User: A loop of this phospholipase A2 from Arctia plantaginis carries a bulky tryptophan next to a phenylalanine. How do changes to a nanobody affect its binding to this target?

Target: MMNLCTKWCGAGNIADGYEDLGTEIEADMCCRDHDNCPEVIPGGETRHNLTNTVFYSRLSCHCDNTFHRCLKSADTRAANIIGNIYFNALQTKCYRKDYPILKCTKRGGWFNTKCLAYSYDTKAEQQYQWFDVKEF

Starting nanobody: QVQLQESGGGLVQPGGSLRLSCIASGRTDDIFAMGWFRQVPGKERTFVSGILLILDRTYYVNSVKGRFTISRDRAKNTVYLQMNSLKPEDTAVYYCAARDVYTDTKYWGQGTQVTVSS

Predicted structure:
Amino acid sequence: MMNLCTKWCGAGNIADGYEDLGTEIEADMCCRDHDNCPEVIPGGETRHNLTNTVFYSRLSCHCDNTFHRCLKSADTRAANIIGNIYFNALQTKCYRKDYPILKCTKRGGWFNTKCLAYSYDTKAEQQYQWFDVKEF
Amino acid sequence: QVQLQESGGGLVQPGGSLRLSCIASGRTDDIFAMGWFRQVPGKERTFVSGILLILDRTYYVNSVKGRFTISRDRAKNTVYLQMNSLKPEDTAVYYCAARDVYTDTKYWGQGTQVTVSS
Repeated sequence: MMNLCTKWCGAGNIADGYEDLGTEIEADMCCRDHDNCPEVIPGGETRHNLTNTVFYSRLSCHCDNTFHRCLKSADTRAANIIGNIYFNALQTKCYRKDYPILKCTKRGGWFNTKCLAYSYDTKAEQQYQWFDVKEF
Repeated sequence: QVQLQESGGGLVQPGGSLRLSCIASGRTDDIFAMGWFRQVPGKERTFVSGILLILDRTYYVNSVKGRFTISRDRAKNTVYLQMNSLKPEDTAVYYCAARDVYTDTKYWGQGTQVTVSS
């Protein structure tokens, strides 16, 4: 299992090393809970007729929204850095089953790169598809 | 707790260039992003360009891609916006903005006027 969240919590990318976990235990718990999401499409794999074209796992929108709330609640320096990287910098997408998207109707976020609202074809059958994750 | 000071605006002919600067001071260690917004009278401030400081990743609104370049000088706590091939529609007050990782507060500079006209 290759998950960006595990790498950030266990690697020196955000912290000064694994020994610094005392100040980052709350963020690490969020990352580990995120890694246990049962609704995942690993990097390079196809599930639900969706192909994940990036090297890291992408999760259901439910799991990513839970991760977002966890990091916001922890509100430590590490949690905020991880959140900004995952949700803002990496252009992360999540998947869910919904009516087919017709277009993005509202853009926003700090860099105007996120779709905040979508219009849907409510006459068509629901399907799995990719959505932008929330801005952190 | 963070102060932003812009400079470099002015009057320029179409096709010309300007370089905006924004110096950040105060408690800058926790700033995760800086960028430029612009405002035409009677309209809301709109995003122009930004830089995510932790990764040095840059962002641009489509209308300025290829013409504007955002950069930073880490030693001087300064962010720059190089504006080339300026058009009359680029006329606006340009604001430097910054965002802290721990608060929802956005910090704004006072703004600098950019006017592009013949």

Model: Every structure and effect here is a prediction from a structural model, plausible but unverified by measurement. Numbering runs sequentially along each chain, without an antibody scheme. Each mutant is made from the running best and compared with it. Initially that is the starting nanobody, which cannot be placed reliably on the target.

User: How would you categorise Asp30Gly, in CDR1?

Model: As affinity-neutral, by prediction. The glycine makes no lasting contact with the target, and the change is not kept.

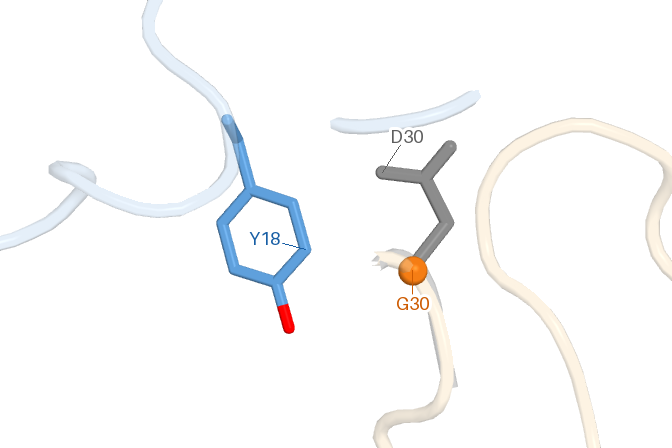
Asp30Gly near target Tyr18, with the old binder overlaid on the new pose; old side chains are gray, new ones orange and target residues blue. Each close-up shows one of several predicted models, with close polar atoms joined by dashes; some don't hold up in repeat predictions, and the text doesn't count them.

User: What does Asp104Trp, in CDR3, do to binding?

Model: It is predicted to impair it. A large aromatic replaces a charge, but neither version has a dependable pose to show why that hurts.

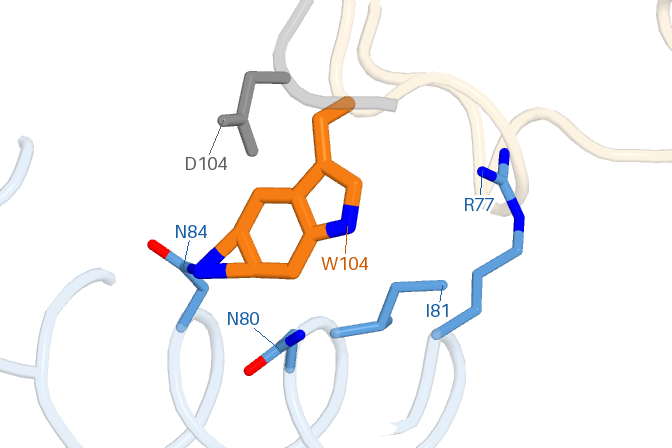
Asp104Trp, old binder overlaid, with target Arg77, Asn80, Ile81 and Asn84.

User: Will the target be bound less tightly after Val101Gln, in CDR3?

Model: Yes, less tightly, according to the model. Losing a hydrophobic side chain may matter, though the placement is too uncertain to tell.

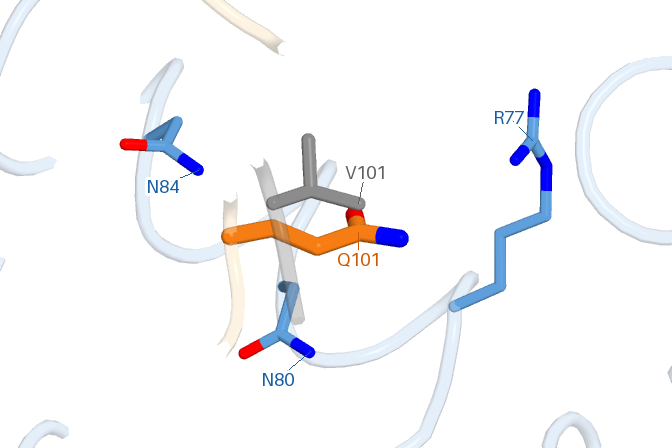
Val101Gln with target Arg77, Asn80 and Asn84.

User: Is the effect of Tyr59Gly/Arg99Gly/Asp104Glu positive, negative or null?

Model: The computed effect is negative. CDR2 loses a ring, while CDR3 loses a positive charge and lengthens an acid. No pose settles, and the blame cannot be divided.

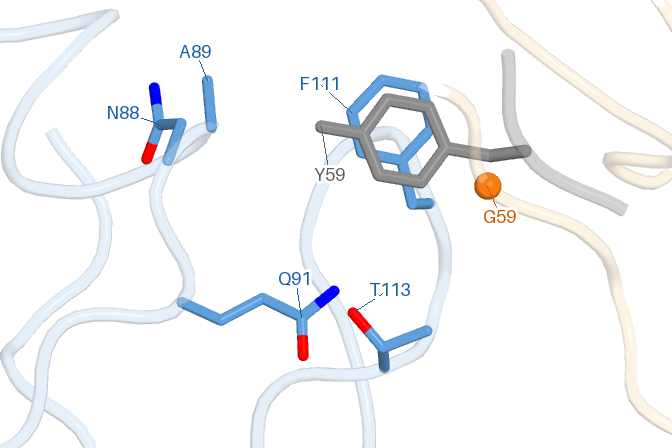
Tyr59Gly with target Gln91, Phe111 and Thr113.

User: What verdict would you give Tyr59Val?

Model: Unfavourable; predicted binding goes down. Valine is hydrophobic but lacks tyrosine's reach and hydroxyl. There are no trustworthy contacts to compare.

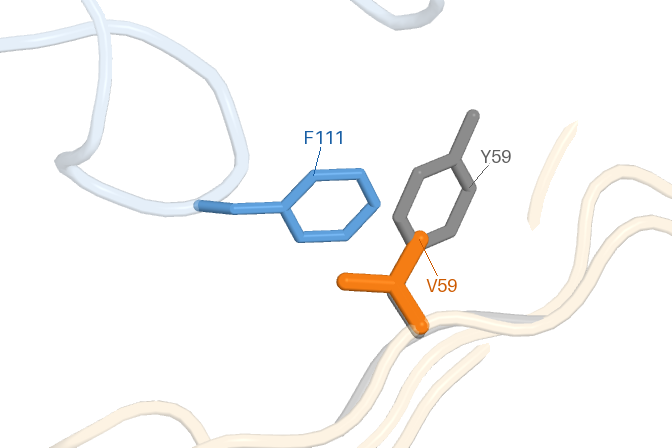
Tyr59Val, old binder overlaid, with target Phe111.

User: Is Tyr59Arg predicted to bind more strongly?

Model: No, it appears to bind more weakly, still without a defined pose. Neither a short hydrophobe nor a long cation replaces tyrosine well, suggesting that the ring is useful.

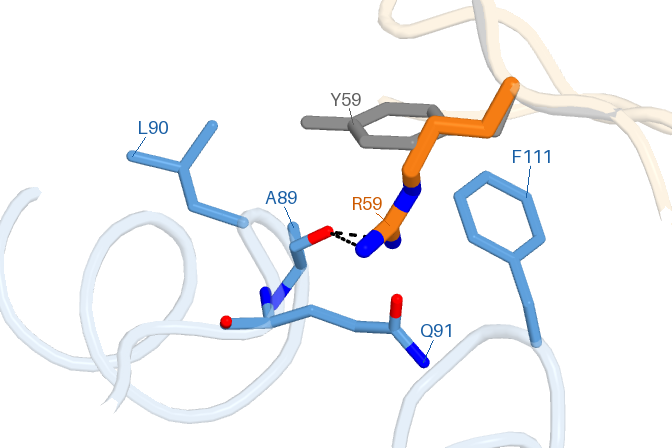
Tyr59Arg, old binder overlaid, with target Ala89, Leu90, Gln91 and Phe111.

User: Which category fits Ile51Met/Tyr102Asp/Lys106Leu?

Model: Affinity-reducing, in the model. CDR2 gains a more flexible side chain and CDR3 becomes more negative, but no reliable contacts explain the loss.

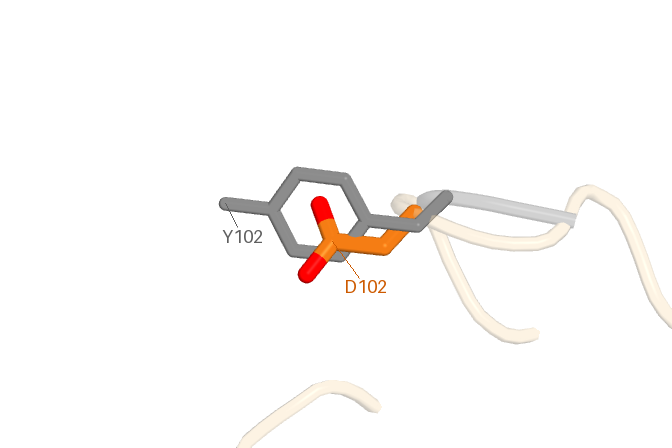
Tyr102Asp, old binder overlaid, with no target residue close enough to draw.

User: Explain what Phe32Asp/Ile54Phe/Tyr102Arg does to binding.

Model: It is expected to impair binding. Rings in CDR1 and CDR3 give way to charges, and CDR2 gains a ring. With the pose unresolved, the cause stays open.

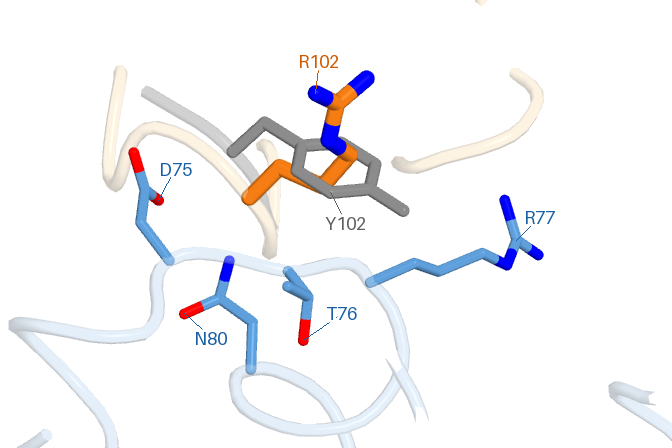
Tyr102Arg with target Asp75, Thr76, Arg77 and Asn80.

User: Does Gly35Arg, at the end of CDR1, loosen binding?

Model: Yes, the prediction is looser binding. Arginine may be hard to accommodate where glycine sits, but no credible pose supports that guess. The starting nanobody remains the running best.

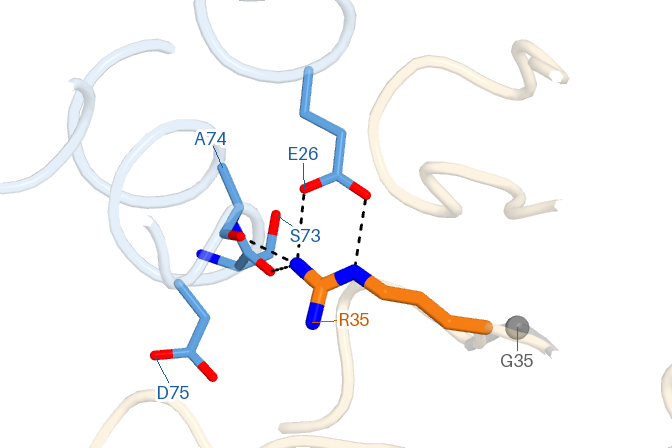
Gly35Arg, old binder overlaid, with target Glu26, Ser73, Ala74 and Asp75.

User: Is Leu52Asn, in CDR2, positive, negative or null for affinity?

Model: Positive, by prediction, and it becomes the running best. The nanobody now takes a definite position, with Asn52 hydrogen-bonding to the backbone of target Ala89 and resting against target Phe111. Asparagine is close to leucine in size, but its amide can satisfy an exposed backbone group, which probably helps fix the pose.

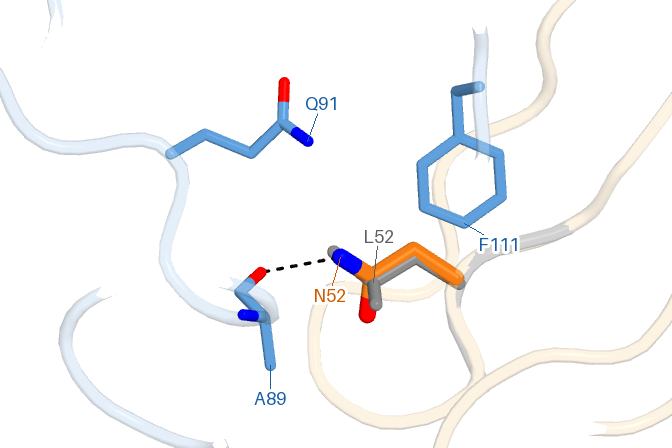
Leu52Asn, old binder overlaid, with target Ala89, Gln91 and Phe111.

User: What is your verdict on Phe32Tyr/Tyr59Ile/Val101Phe?

Model: Unfavourable; modelled binding falls. Position 32 keeps target Ala89 but loses Asn88. Ile59 still meets target Phe111 and Thr113, but gives up tyrosine's hydrogen bond and packing with Gln91. Phe101 adds packing against target Asn84, while binder Arg99 loses its salt bridge to target Glu135. The losses may outweigh the gain, though no change is isolated.

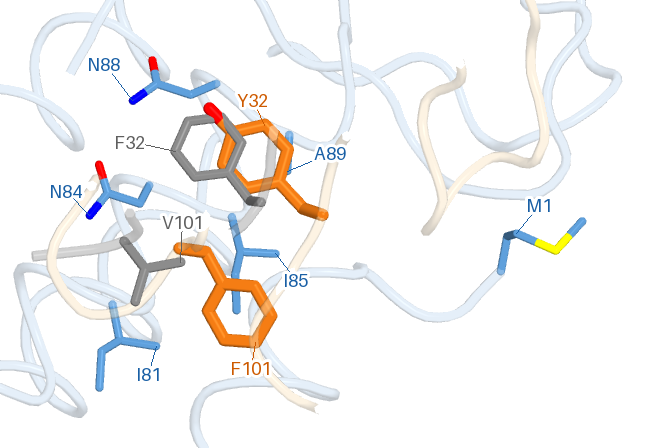
Val101Phe and Phe32Tyr with target Ile81, Asn84, Ile85, Asn88 and Ala89.

User: Is Ile51Ala/Ala97Gly/Lys106Ala predicted to bind more strongly?

Model: Yes, it appears to, and all three changes carry forward. Position 51 in CDR2 only grazes target Phe111, before and after. In CDR3, Gly97 eases away from target Trp110, while Ala106 touches it as lysine does. Elsewhere, binder Phe32 reaches target Asn84, framework Phe47 reaches target Asn112, and binder Arg99 trades its salt bridge with target Glu135 for a hydrogen bond to Asn84. Together, the smaller side chains may let the target's aromatic loop seat better.

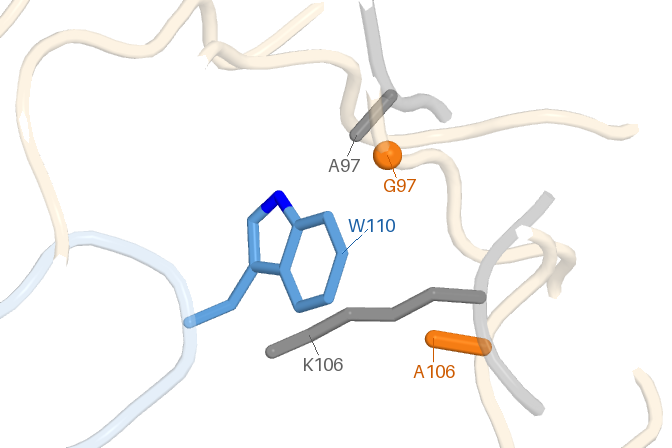
Lys106Ala and Ala97Gly with target Trp110.

User: How would you classify Asn52Leu/Gly97Ala?

Model: As strongly affinity-reducing, by prediction. These reversions leave no reliable pose. Leucine's side chain cannot hydrogen-bond to target Ala89, which fits the earlier single change at 52, although the methyl restored near target Trp110 may contribute.

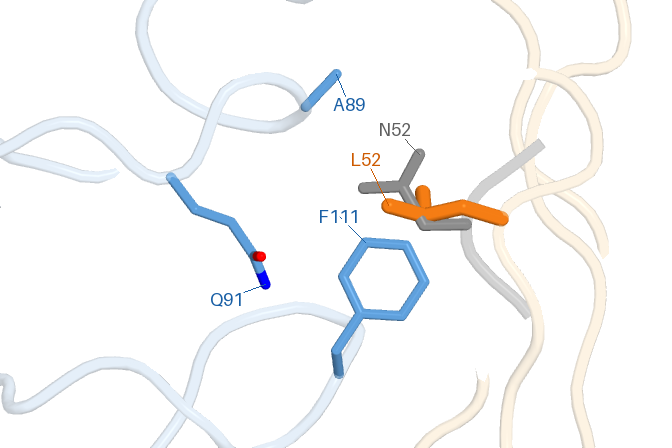
Asn52Leu, laid onto the earlier design's pose, with target Ala89, Gln91 and Phe111.

User: What does Asn52Arg/Leu55Tyr, in CDR2, do to binding?

Model: It is predicted to impair it severely, and the pose becomes uncertain. Arginine can donate hydrogen bonds but may be too long to replace asparagine at target Ala89. Tyrosine may also fit poorly where Leu55 lies against target Leu90.

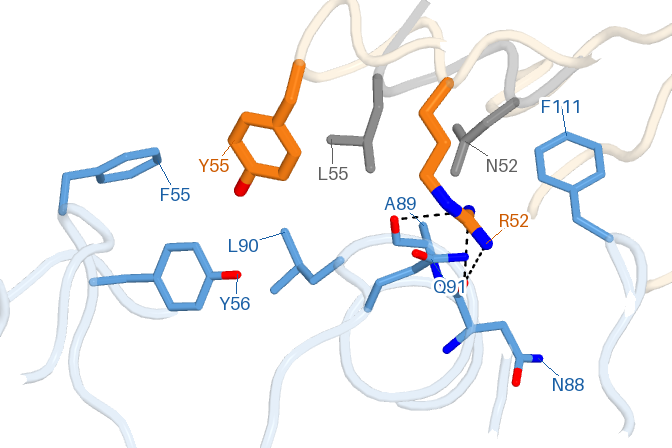
Asn52Arg and Leu55Tyr with target Asn88, Ala89, Leu90, Gln91 and Phe111.

User: Will the target be held less tightly after Ala51Ile/Ala98Met/Arg99Ile?

Model: Yes, far less tightly in the model, with no dependable pose. Bulk is added at 51 and 98, where the alanines just brush target Phe111 and Trp110 respectively. Isoleucine also cannot supply Arg99's hydrogen bond to target Asn84. Crowding, the lost bond or both could be responsible.

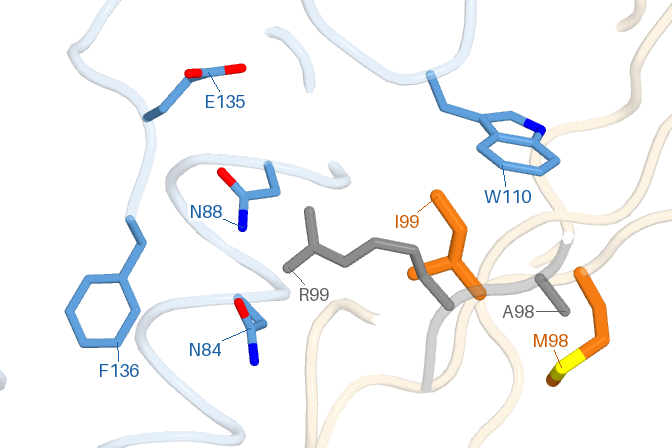
Arg99Ile and Ala98Met with target Asn84, Asn88, Trp110 and Glu135.

User: Is the effect of Val101Ile/Tyr102Gln positive, negative or null?

Model: Strongly positive, as computed, making this the running best. Ile101 keeps valine's contact with target Ile81 and its backbone hydrogen bond to Asn84, and extends to Ile85, plausibly covering that hydrophobic helix face better. Gln102 retains tyrosine's hydrogen bond to target Arg77 and packing with Arg77 and Ile81. It loses target Met2 but adds a backbone hydrogen bond to Asn80. The gain belongs to the pair, and comes despite binder Tyr59 losing target Gln91.

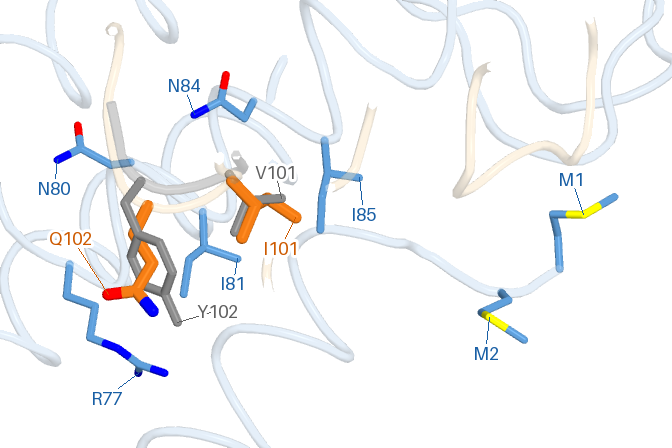
Tyr102Gln and Val101Ile with target Met2, Arg77, Asn80, Ile81, Asn84 and Ile85.

User: What verdict does Tyr59Phe/Arg99Ser/Ala106Met get?

Model: Very unfavourable; predicted binding drops sharply. Phe59 preserves the contacts with target Phe111 and Thr113. Ser99 still touches target Trp110 and now hydrogen-bonds to it, but the bond to Asn84 is gone. Met106 touches target Trp110 as alanine does, while framework Trp108 loses contact with it. Serine may be too short to link helix and loop, and methionine may crowd the tryptophan.

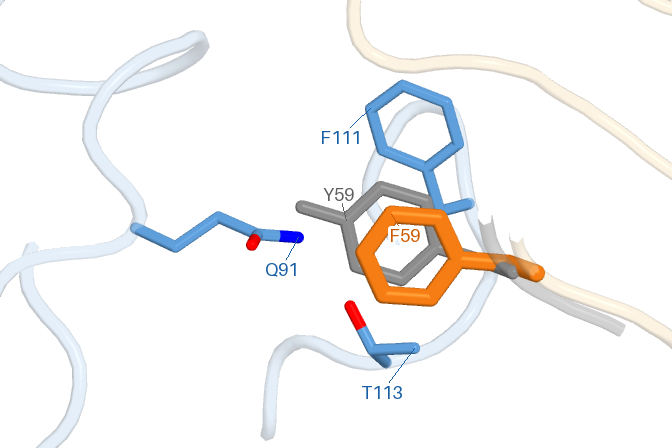
Tyr59Phe with target Gln91, Phe111 and Thr113.

User: Is Ile31Leu/Ala33Gly/Gln102Tyr predicted to bind more strongly?

Model: Yes, it appears stronger and becomes the running best. In CDR1, position 31 has no persistent contact either way. Gly33 only skims target Trp110 and Phe111, which alanine presses against, and the extra room may be why binder Phe32 now reaches Phe111. Tyr102 keeps the contacts with target Arg77 and Ile81 but drops the bond to Asn80, so that bond seems dispensable. Binder Ile101 loses target Ile85 and gains a backbone-to-backbone hydrogen bond with Ile81. No single change can be credited.

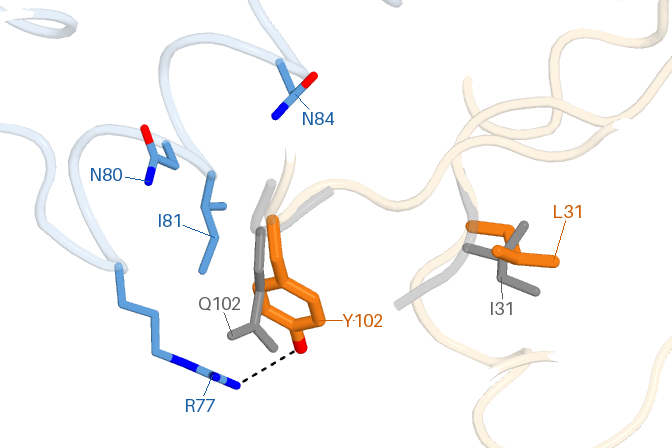
Gln102Tyr and Ile31Leu with target Arg77, Asn80, Ile81 and Asn84.

User: Which design is best overall?

Model: That last mutant, which carries Ile31Leu/Ala33Gly/Ile51Ala/Leu52Asn/Ala97Gly/Val101Ile/Lys106Ala. It is predicted to bind far better than the start, with a confidently modelled interface.

Final nanobody: QVQLQESGGGLVQPGGSLRLSCIASGRTDDLFGMGWFRQVPGKERTFVSGANLILDRTYYVNSVKGRFTISRDRAKNTVYLQMNSLKPEDTAVYYCGARDIYTDTAYWGQGTQVTVSS

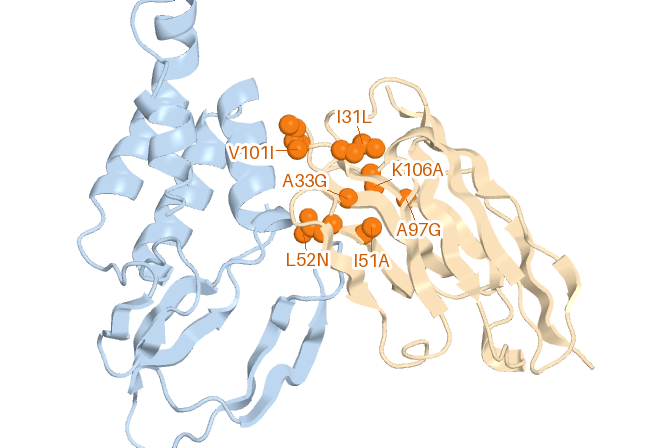
The final complex, with the target pale blue, the binder pale orange and side chains that differ from the start as orange spheres.

User: What does this target want from a binder?

Model: The predictions favour a binder that grips both the aromatic loop and the helical surface beside it. Target Trp110 is surrounded by binder Phe37, Arg99, Ala106 and Trp108, and target Phe111 by binder Phe32, Phe47, Asn52 and Tyr59. Those aromatics supply broad packing surfaces, while small residues at binder positions 33, 51, 97 and 106 appear to leave room, although they are only tested in combinations.

The clearest preference is a short amide at binder position 52, bonding to the backbone of target Ala89, with binder Ile54 and Leu55 covering target Ala89 and Leu90. Along the helix, the predictions favour a long donor at 99 for target Asn84, a branched hydrophobe at 101 against target Ile81, and tyrosine or glutamine at 102 to hydrogen-bond with target Arg77. The backbone of binder Ile101 and Thr103 also bonds to target Asn84.

They disfavour leucine at binder position 52 and replacing the ring at 59, along with combinations that put arginine at 52, remove Arg99 or add bulk around target Trp110 and Phe111.